Substitutions in an antibody Fv against an archaeal OB domain-containing protein

The target is an OB domain-containing protein from Archaea, shown as what may be a single domain: MANKRARRRGILKSSVQRLQVKDLKPNRPINRLDLIVLRVYPRRLIYSETYTGPVAAACGRDETGLVGIILWNEQIDLIRIGDIIRFESGWCQMRDGELVVSTGLHGKLRIIDR

The starting antibody Fv, with its heavy and light chains each numbered sequentially: VH: QVQLQESGAEVMKPGASVKISCKATGYVDSDSYMEWMKQRPGGGLEYIGEILLGDGSTYYNEKFKGKATFTADTSSNTAYMQLSSLTSEDSAVYYCARGFLALAYWGQGTTLTVSS VL: DIELTQSPATLSVTPGDSVSLSCRASQSVHLSLHWYQQKSHEPPRLLIKYAEFLASGIPSRFSGSGSGTDFTLSINSVETEDFGMYFCGQHYTDLITFGGGTKLEIK

Here is the predicted structure of the unmutated complex.
Amino acid sequence: MANKRARRRGILKSSVQRLQVKDLKPNRPINRLDLIVLRVYPRRLIYSETYTGPVAAACGRDETGLVGIILWNEQIDLIRIGDIIRFESGWCQMRDGELVVSTGLHGKLRIIDR
Amino acid sequence: QVQLQESGAEVMKPGASVKISCKATGYVDSDSYMEWMKQRPGGGLEYIGEILLGDGSTYYNEKFKGKATFTADTSSNTAYMQLSSLTSEDSAVYYCARGFLALAYWGQGTTLTVSS
Amino acid sequence: DIELTQSPATLSVTPGDSVSLSCRASQSVHLSLHWYQQKSHEPPRLLIKYAEFLASGIPSRFSGSGSGTDFTLSINSVETEDFGMYFCGQHYTDLITFGGGTKLEIK
Repeated sequence: MANKRARRRGILKSSVQRLQVKDLKPNRPINRLDLIVLRVYPRRLIYSETYTGPVAAACGRDETGLVGIILWNEQIDLIRIGDIIRFESGWCQMRDGELVVSTGLHGKLRIIDR
Repeated sequence: QVQLQESGAEVMKPGASVKISCKATGYVDSDSYMEWMKQRPGGGLEYIGEILLGDGSTYYNEKFKGKATFTADTSSNTAYMQLSSLTSEDSAVYYCARGFLALAYWGQGTTLTVSS
Repeated sequence: DIELTQSPATLSVTPGDSVSLSCRASQSVHLSLHWYQQKSHEPPRLLIKYAEFLASGIPSRFSGSGSGTDFTLSINSVETEDFGMYFCGQHYTDLITFGGGTKLEIK
């Protein structure tokens, strides 16, 4: 435990790999990805083996490209067009010919600028 | 990677019904919508509506309510559009299309001719 | 319904010319405006998504700009394969609507 402050500073500054949209690959985790929200589509209810509840598609970008977003449950009401959002420990998948990002099973989504 | 194959051209008499199919192949996601468009000769594109392949949820342009009916067969990734009570105004090319952000994939079109 | 008005209706050009096509929305669609190309007897082909982003496989001579109500598709140095119809389409609302199109034809 002697290096707790150093490990925390490293994690906060440079230990988390930040991805850009151009670096995304399907079926891969996302350490950190920052996007500006361009559009949030109307929510719908889904009933699957792993999730029952509201889902919304959305669109985001960074300086390198455009990417789809899947928002689950309370995330839908949190996010507004123009927000800069951050995915941490998220997931990237291919849907209908587009790369799409979400929090997946264990990821986090937060607003970093509004 | 997604390919959309529509059923073949149809020649129909007024008052009949027709069912147009659109089969998706490649990387197909059941959580995706199939969109339907109409294009009359020399005209622009008109949106008819959509169906969500996973649960069959539909949305119709008000102009086409009562004219168009969407169904889907999830096991074959095929969407269907039935057009009823055909008139000469229904003569057009009908497209299915899909895409997560924008309509990136289009069927080849189904030409419908309604003539007496 | 969101009405999309395209202008001009027809644009006659020589290969190598640079051109701009206009799409105006009756109310703001923010960035949810897409451009499609359609050649004779073919389905539409997505060119530009979200006002400015090239679709997969589209040459860089195509570009888009605009937001809100006023949008522009630009073609830098038109090639012979670019002649055909160009449509804008919006998906800001659940009711997708398209413009009437601009015909790009050889002079």

Every structure and binding effect here is a model's prediction, not an experimental finding.

Q: Is heavy Gly99→Val likely to make the binder stickier toward the target?

A: No, likely less sticky. Heavy Gly99, in CDR-H3, only grazes the target's loop residue Asp96, and with valine there the model cannot place the antibody with confidence. Glycine fits tight spaces and allows unusual backbone angles, so a branched side chain may crowd or bend the loop. The starting Fv remains the working design.

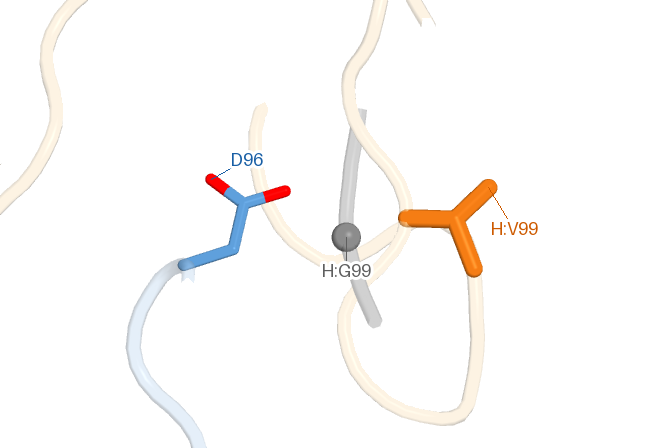
Heavy Gly99→Val laid onto the earlier design's pose near target Asp96, with the old side chain gray, the new one orange and target residues blue. Here and below, any dashes link polar atoms that lie close in one sampled model; the text follows the consensus of the predictions, so the two can differ.

Q: I need a binder at least as good as the working design. Is the heavy Asp29→Ala + light Lys49→His candidate predicted to clear that bar?

A: No, it is predicted to fall short. Heavy Asp29, in CDR-H1, forms a salt bridge with target Arg95 and packs against it. Light Lys49, in the framework, pairs with target Glu98 and rests on target Leu66. The candidate has no dependable pose. Alanine is uncharged and histidine mostly neutral, so lost charge pairing is a plausible cause, though the two effects cannot be separated. Neither substitution is kept.

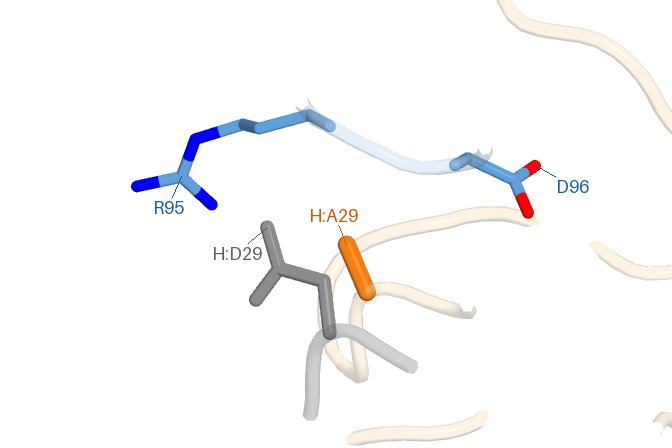
Heavy Asp29→Ala, with target Arg95 and Asp96.

Q: Does light Ser32→Ala render the binder less effective at binding the target in the model?

A: Yes, it is modelled as less effective. Light Ser32, in CDR-L1, just brushes target Arg39, and the alanine version yields no reliable binding arrangement. So faint a contact does not explain the setback. Serine stays.

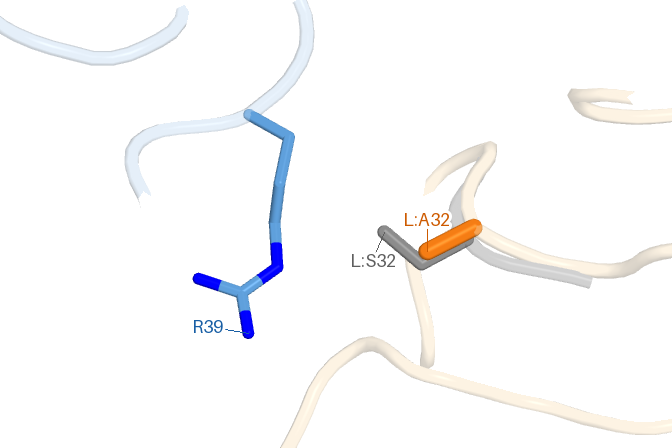
Light Ser32→Ala, with target Arg39.

Q: If we make light Leu31→Met, do we lose predicted affinity?

A: No, we are predicted to gain it. This CDR-L1 position hardly touches target Leu38 with either side chain. The new contacts appear elsewhere: heavy Leu101 packs against target Gly68, and light Glu52 forms a salt bridge with target Arg61. Flexible, unbranched methionine may let the loops settle a little differently, but any such effect is indirect. Light Met31 joins the working design.

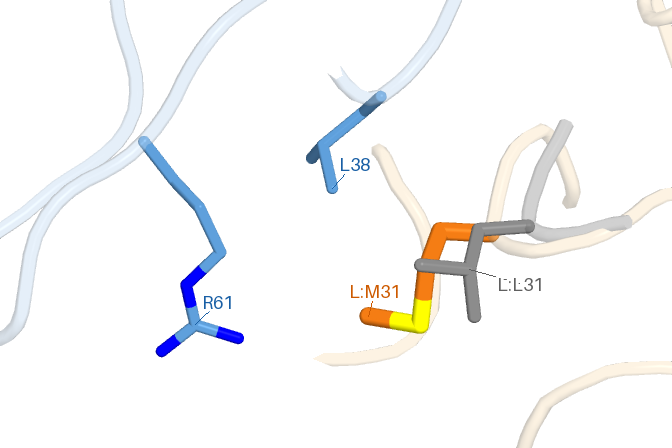
Light Leu31→Met, with target Leu38 and Arg61.

Q: So if I introduce light Tyr50→Leu, is binding expected to go down?

A: Yes, it is expected to drop sharply. Light Tyr50, in CDR-L2, lies against the target's strand residues Leu38, Arg39, Cys59 and Leu66, and hydrogen bonds to target Tyr41. With leucine, the model finds no convincing complex. Leucine is hydrophobic but has neither the broad ring nor the hydroxyl, so it probably cannot cover this patch or replace the hydrogen bond. Tyrosine is retained.

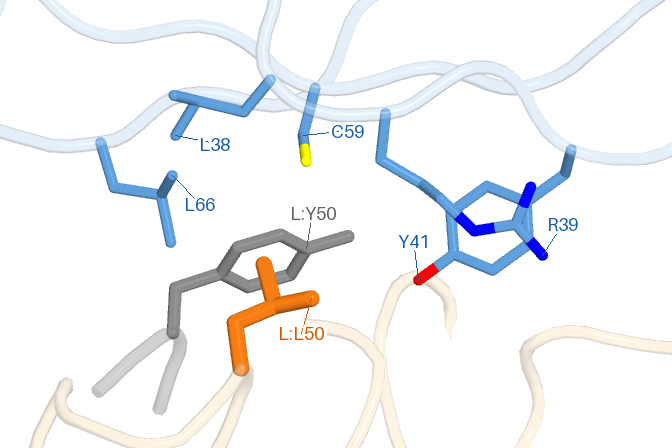
Light Tyr50→Leu, with target Leu38, Arg39, Tyr41, Cys59 and Leu66.

Q: Is heavy Leu101→Thr likely to make the binder stickier toward the target?

A: No, likely far less sticky. Heavy Leu101, in CDR-H3, packs against target Cys59, Leu66, Gly68 and Glu98, and makes a backbone hydrogen bond to target Tyr41. The threonine candidate has no trustworthy pose. Being shorter and more polar, threonine would probably leave this largely nonpolar spot poorly filled. It is discarded.

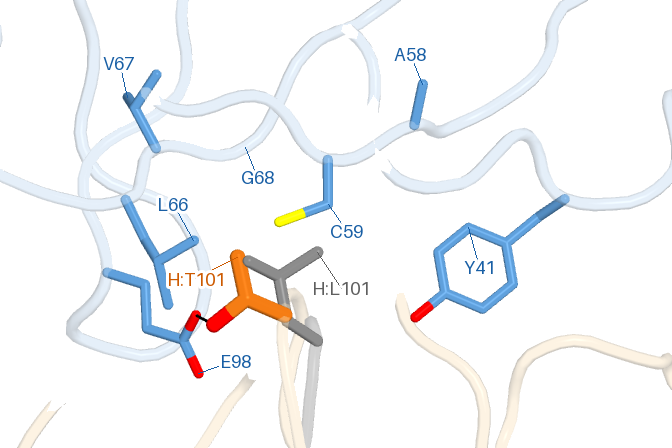
Heavy Leu101→Thr, with target residues including Tyr41, Cys59, Leu66, Gly68 and Glu98.

Q: I need a binder at least as good as the working design. Is light Ser32→Arg predicted to clear that bar?

A: No, it is predicted to fall far short. The small serine sits at the edge of target Arg39, and with arginine in its place the docking becomes uncertain. A long, positive side chain beside another arginine could cause both crowding and repulsion. The working design is unchanged.

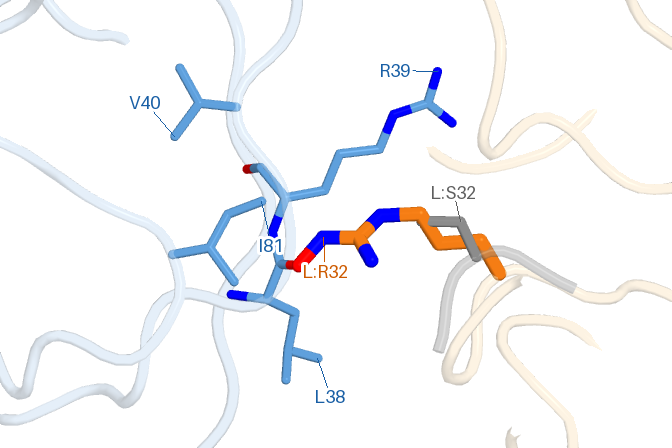
Light Ser32→Arg, with target Leu38, Arg39, Val40 and Ile81.

Q: Does heavy Leu101→Arg + light Phe53→Trp render the binder less effective at binding the target in the model?

A: Yes, it is modelled as much less effective. Heavy Leu101 occupies the patch around target Cys59 and Leu66, while light Phe53, in CDR-L2, lies on target Arg61, Gly65 and Leu66. With both replaced, the model settles on no credible arrangement. Arginine would bring charge into a mostly nonpolar site, and tryptophan may be too large for its space. Either or both could be responsible, and neither is carried forward.

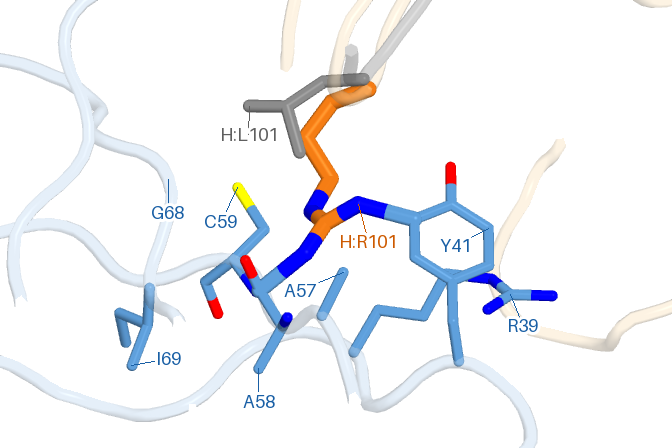
Heavy Leu101→Arg, with target residues including Arg39, Tyr41, Cys59 and Gly68.

Q: If we make heavy Arg98→Asn, do we lose predicted affinity?

A: Yes, predicted affinity falls steeply. Heavy Arg98, at the base of CDR-H3, forms a salt bridge with target Asp96. The asparagine candidate cannot be positioned with any certainty. Asparagine lacks both the charge and the reach of arginine, which suggests that this pairing helps hold the target's loop against the antibody. Arginine stays.

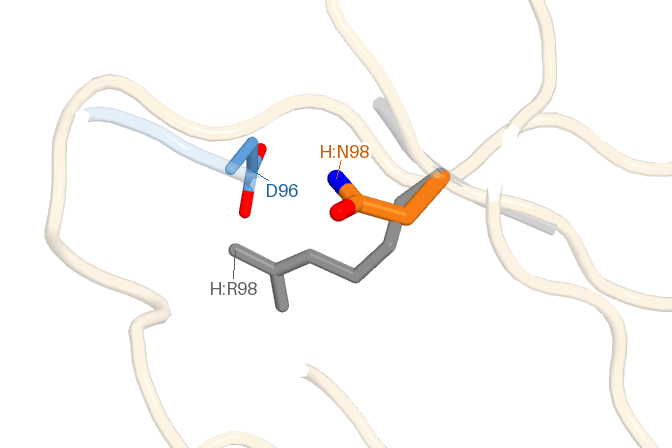
Heavy Arg98→Asn laid onto the earlier design's pose, with target Asp96.

Q: So if I introduce heavy Ser32→Asp, is binding expected to go down?

A: Yes, it is expected to drop. Heavy Ser32, in CDR-H1, makes only glancing contact with target Asp96. Aspartate puts a negative charge close to that acidic residue, and heavy Tyr105 also loses its packing on target Gly97. Repulsion probably nudges the target's loop away, so the neutral serine is kept.

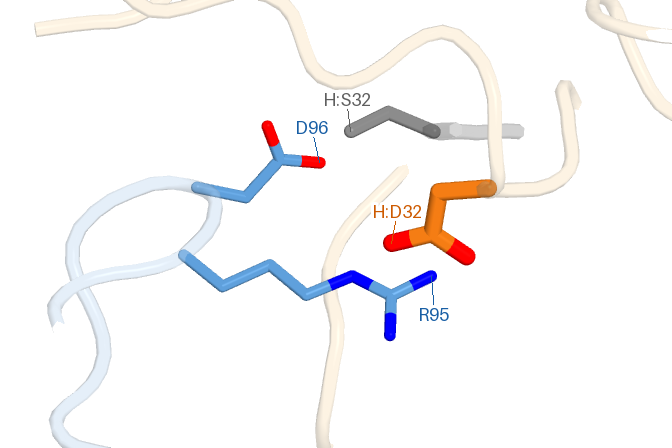
Heavy Ser32→Asp, with target Arg95 and Asp96.

Q: Is heavy Leu101→Phe likely to make the binder stickier toward the target?

A: No, likely less sticky. Phenylalanine keeps leucine's backbone hydrogen bond to target Tyr41 and its packing on target Cys59, Leu66, Gly68 and Glu98, and it also reaches target Val67. However, heavy Tyr105 comes off target Gly97, and light Tyr50 stops packing on target Arg39. The ring seems to suit the site chemically while being bulky enough to disturb the surrounding fit. Leucine remains.

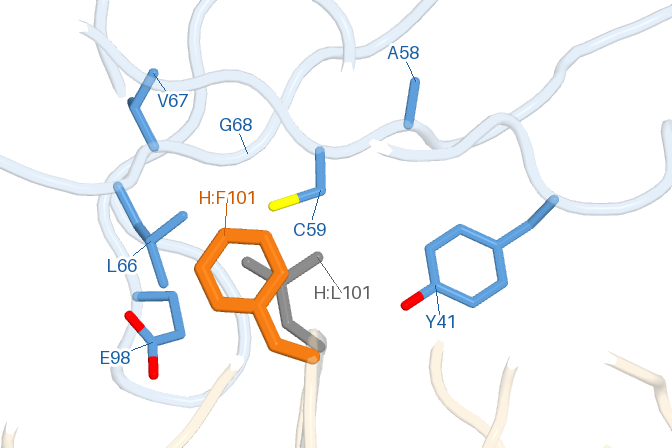
Heavy Leu101→Phe, with target residues including Tyr41, Cys59, Leu66, Val67 and Gly68.

Q: I need a binder at least as good as the working design. Is light Ser32→Val predicted to clear that bar?

A: Yes, and it is predicted to surpass it. Where serine only skims target Arg39, valine packs against it. An arginine side chain has a nonpolar stem that a compact hydrocarbon can lean on. That reading fits the other substitutions here, since alanine may be too small to reach and arginine too long and positively charged. Light Val32 joins Met31 in the working design.

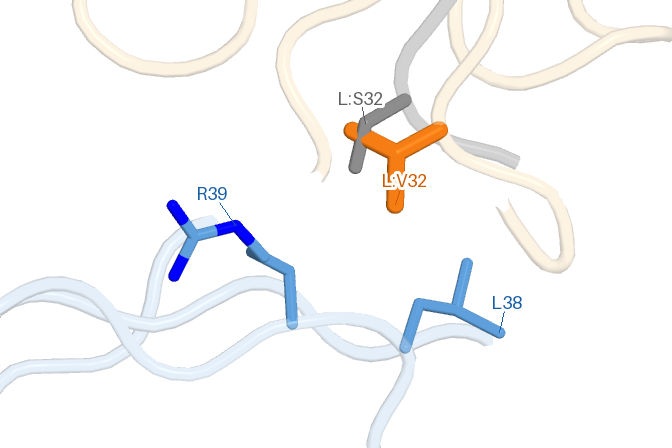
Light Ser32→Val, with target Leu38 and Arg39.

Q: Does heavy Asp29→Glu + light Tyr50→Val render the binder less effective at binding the target in the model?

A: Yes, it is modelled as far less effective, and no reliable pose emerges. Glutamate preserves the charge that heavy Asp29 offers target Arg95, though on a longer side chain. Valine removes the ring and hydroxyl with which light Tyr50 covers the patch around target Leu38 and Leu66 and bonds to target Tyr41. The earlier result with leucine makes the loss of tyrosine the likelier cause, but this candidate does not isolate it. Both substitutions are dropped.

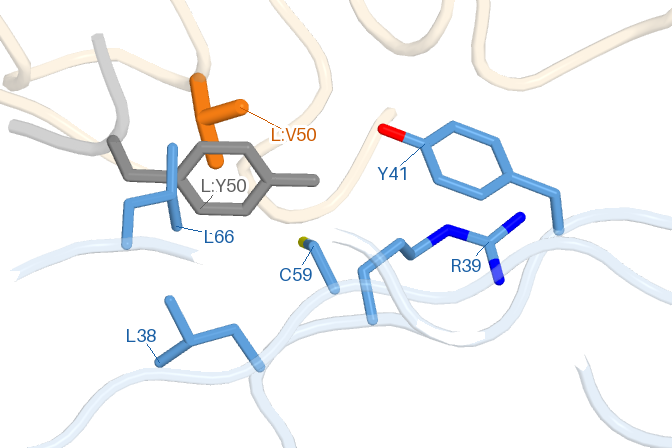
Light Tyr50→Val, with target Leu38, Arg39, Tyr41, Cys59 and Leu66.

Q: If we make heavy Leu52→Tyr + light Asp94→Asn, do we lose predicted affinity?

A: No, predicted affinity rises. Heavy position 52, in CDR-H2, packs on target Arg44 before and after, and tyrosine's flat ring may make a better partner for the arginine. In CDR-L3, light Asp94 has a salt bridge with target Arg39, whereas asparagine only brushes target Arg39 and Pro42. The candidate improves despite losing that bridge, but neither substitution can be credited alone. Both enter the working design.

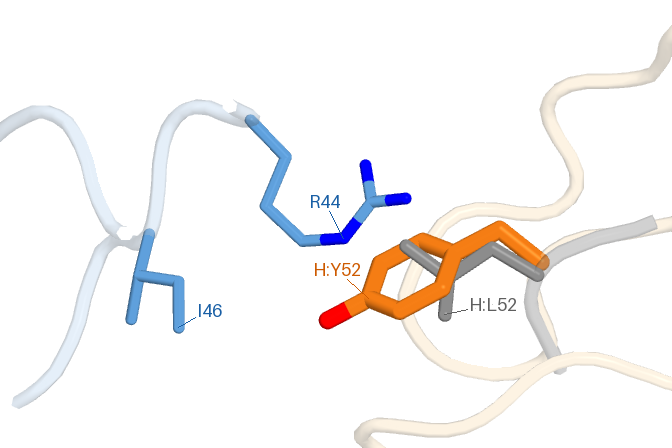
Heavy Leu52→Tyr, with target Arg44 and Ile46.

Q: So if I introduce heavy Tyr105→Arg, is binding expected to go down?

A: Yes, it is expected to drop a long way. Heavy Tyr105, at the end of CDR-H3, packs on target Gly97, while arginine makes no lasting contact with the target, even with target Asp96 next along the loop. Glycine leaves its backbone exposed, and a flat ring probably rests there better than a flexible, charged chain. Tyrosine stays.

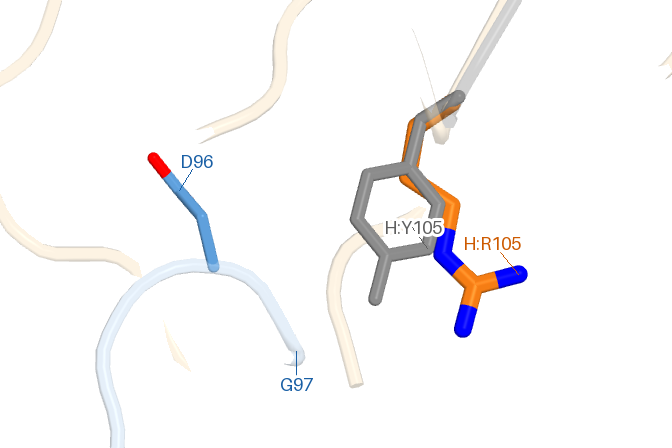
Heavy Tyr105→Arg, with target Asp96 and Gly97.

The best design overall carries light Leu31→Met + light Ser32→Val + light Asp94→Asn + heavy Leu52→Tyr. It is predicted to bind far better than the starting Fv, with moderate confidence in the modelled interface.

Its sequences are: VH: QVQLQESGAEVMKPGASVKISCKATGYVDSDSYMEWMKQRPGGGLEYIGEIYLGDGSTYYNEKFKGKATFTADTSSNTAYMQLSSLTSEDSAVYYCARGFLALAYWGQGTTLTVSS VL: DIELTQSPATLSVTPGDSVSLSCRASQSVHMVLHWYQQKSHEPPRLLIKYAEFLASGIPSRFSGSGSGTDFTLSINSVETEDFGMYFCGQHYTNLITFGGGTKLEIK

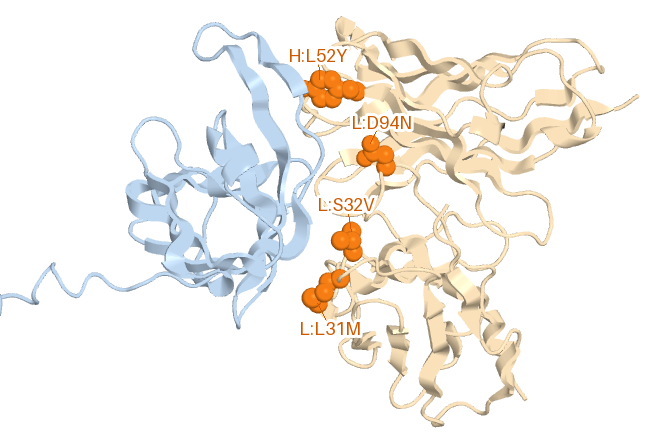
The whole final complex, with the target pale blue, the binder pale orange and the side chains that differ from the start as orange spheres.

The predictions favor a close, mostly nonpolar fit over the target's strands around Cys59, Leu66 and Gly68. Heavy position 101 does best with leucine, a medium-sized hydrophobic side chain, and light position 50 with tyrosine, which both packs and hydrogen bonds to target Tyr41. Heavy Phe100 and light Phe53 extend this surface in the model, although neither is tested alone.

At the target's Arg95 to Glu98 stretch, the predictions favor matching charges and a flat ring: heavy Arg98 against target Asp96 and heavy Tyr105 on target Gly97. Heavy Asp29 and Asp31 also pair with target Arg95, and light Lys49 with target Glu98, though their individual worth is unresolved. Target arginines offer packing surfaces too. Target Arg39 suits a compact valine at light 32 and makes backbone hydrogen bonds with light His91 and Tyr92, while target Arg44 is met by heavy Tyr33 and Tyr52. Methionine at light 31 seems to help indirectly.

The predictions argue against like charges beside target Asp96 or Arg39, valine in place of heavy Gly99, a smaller polar or larger aromatic residue at heavy 101, and the removal of heavy Arg98, heavy Tyr105 or light Tyr50.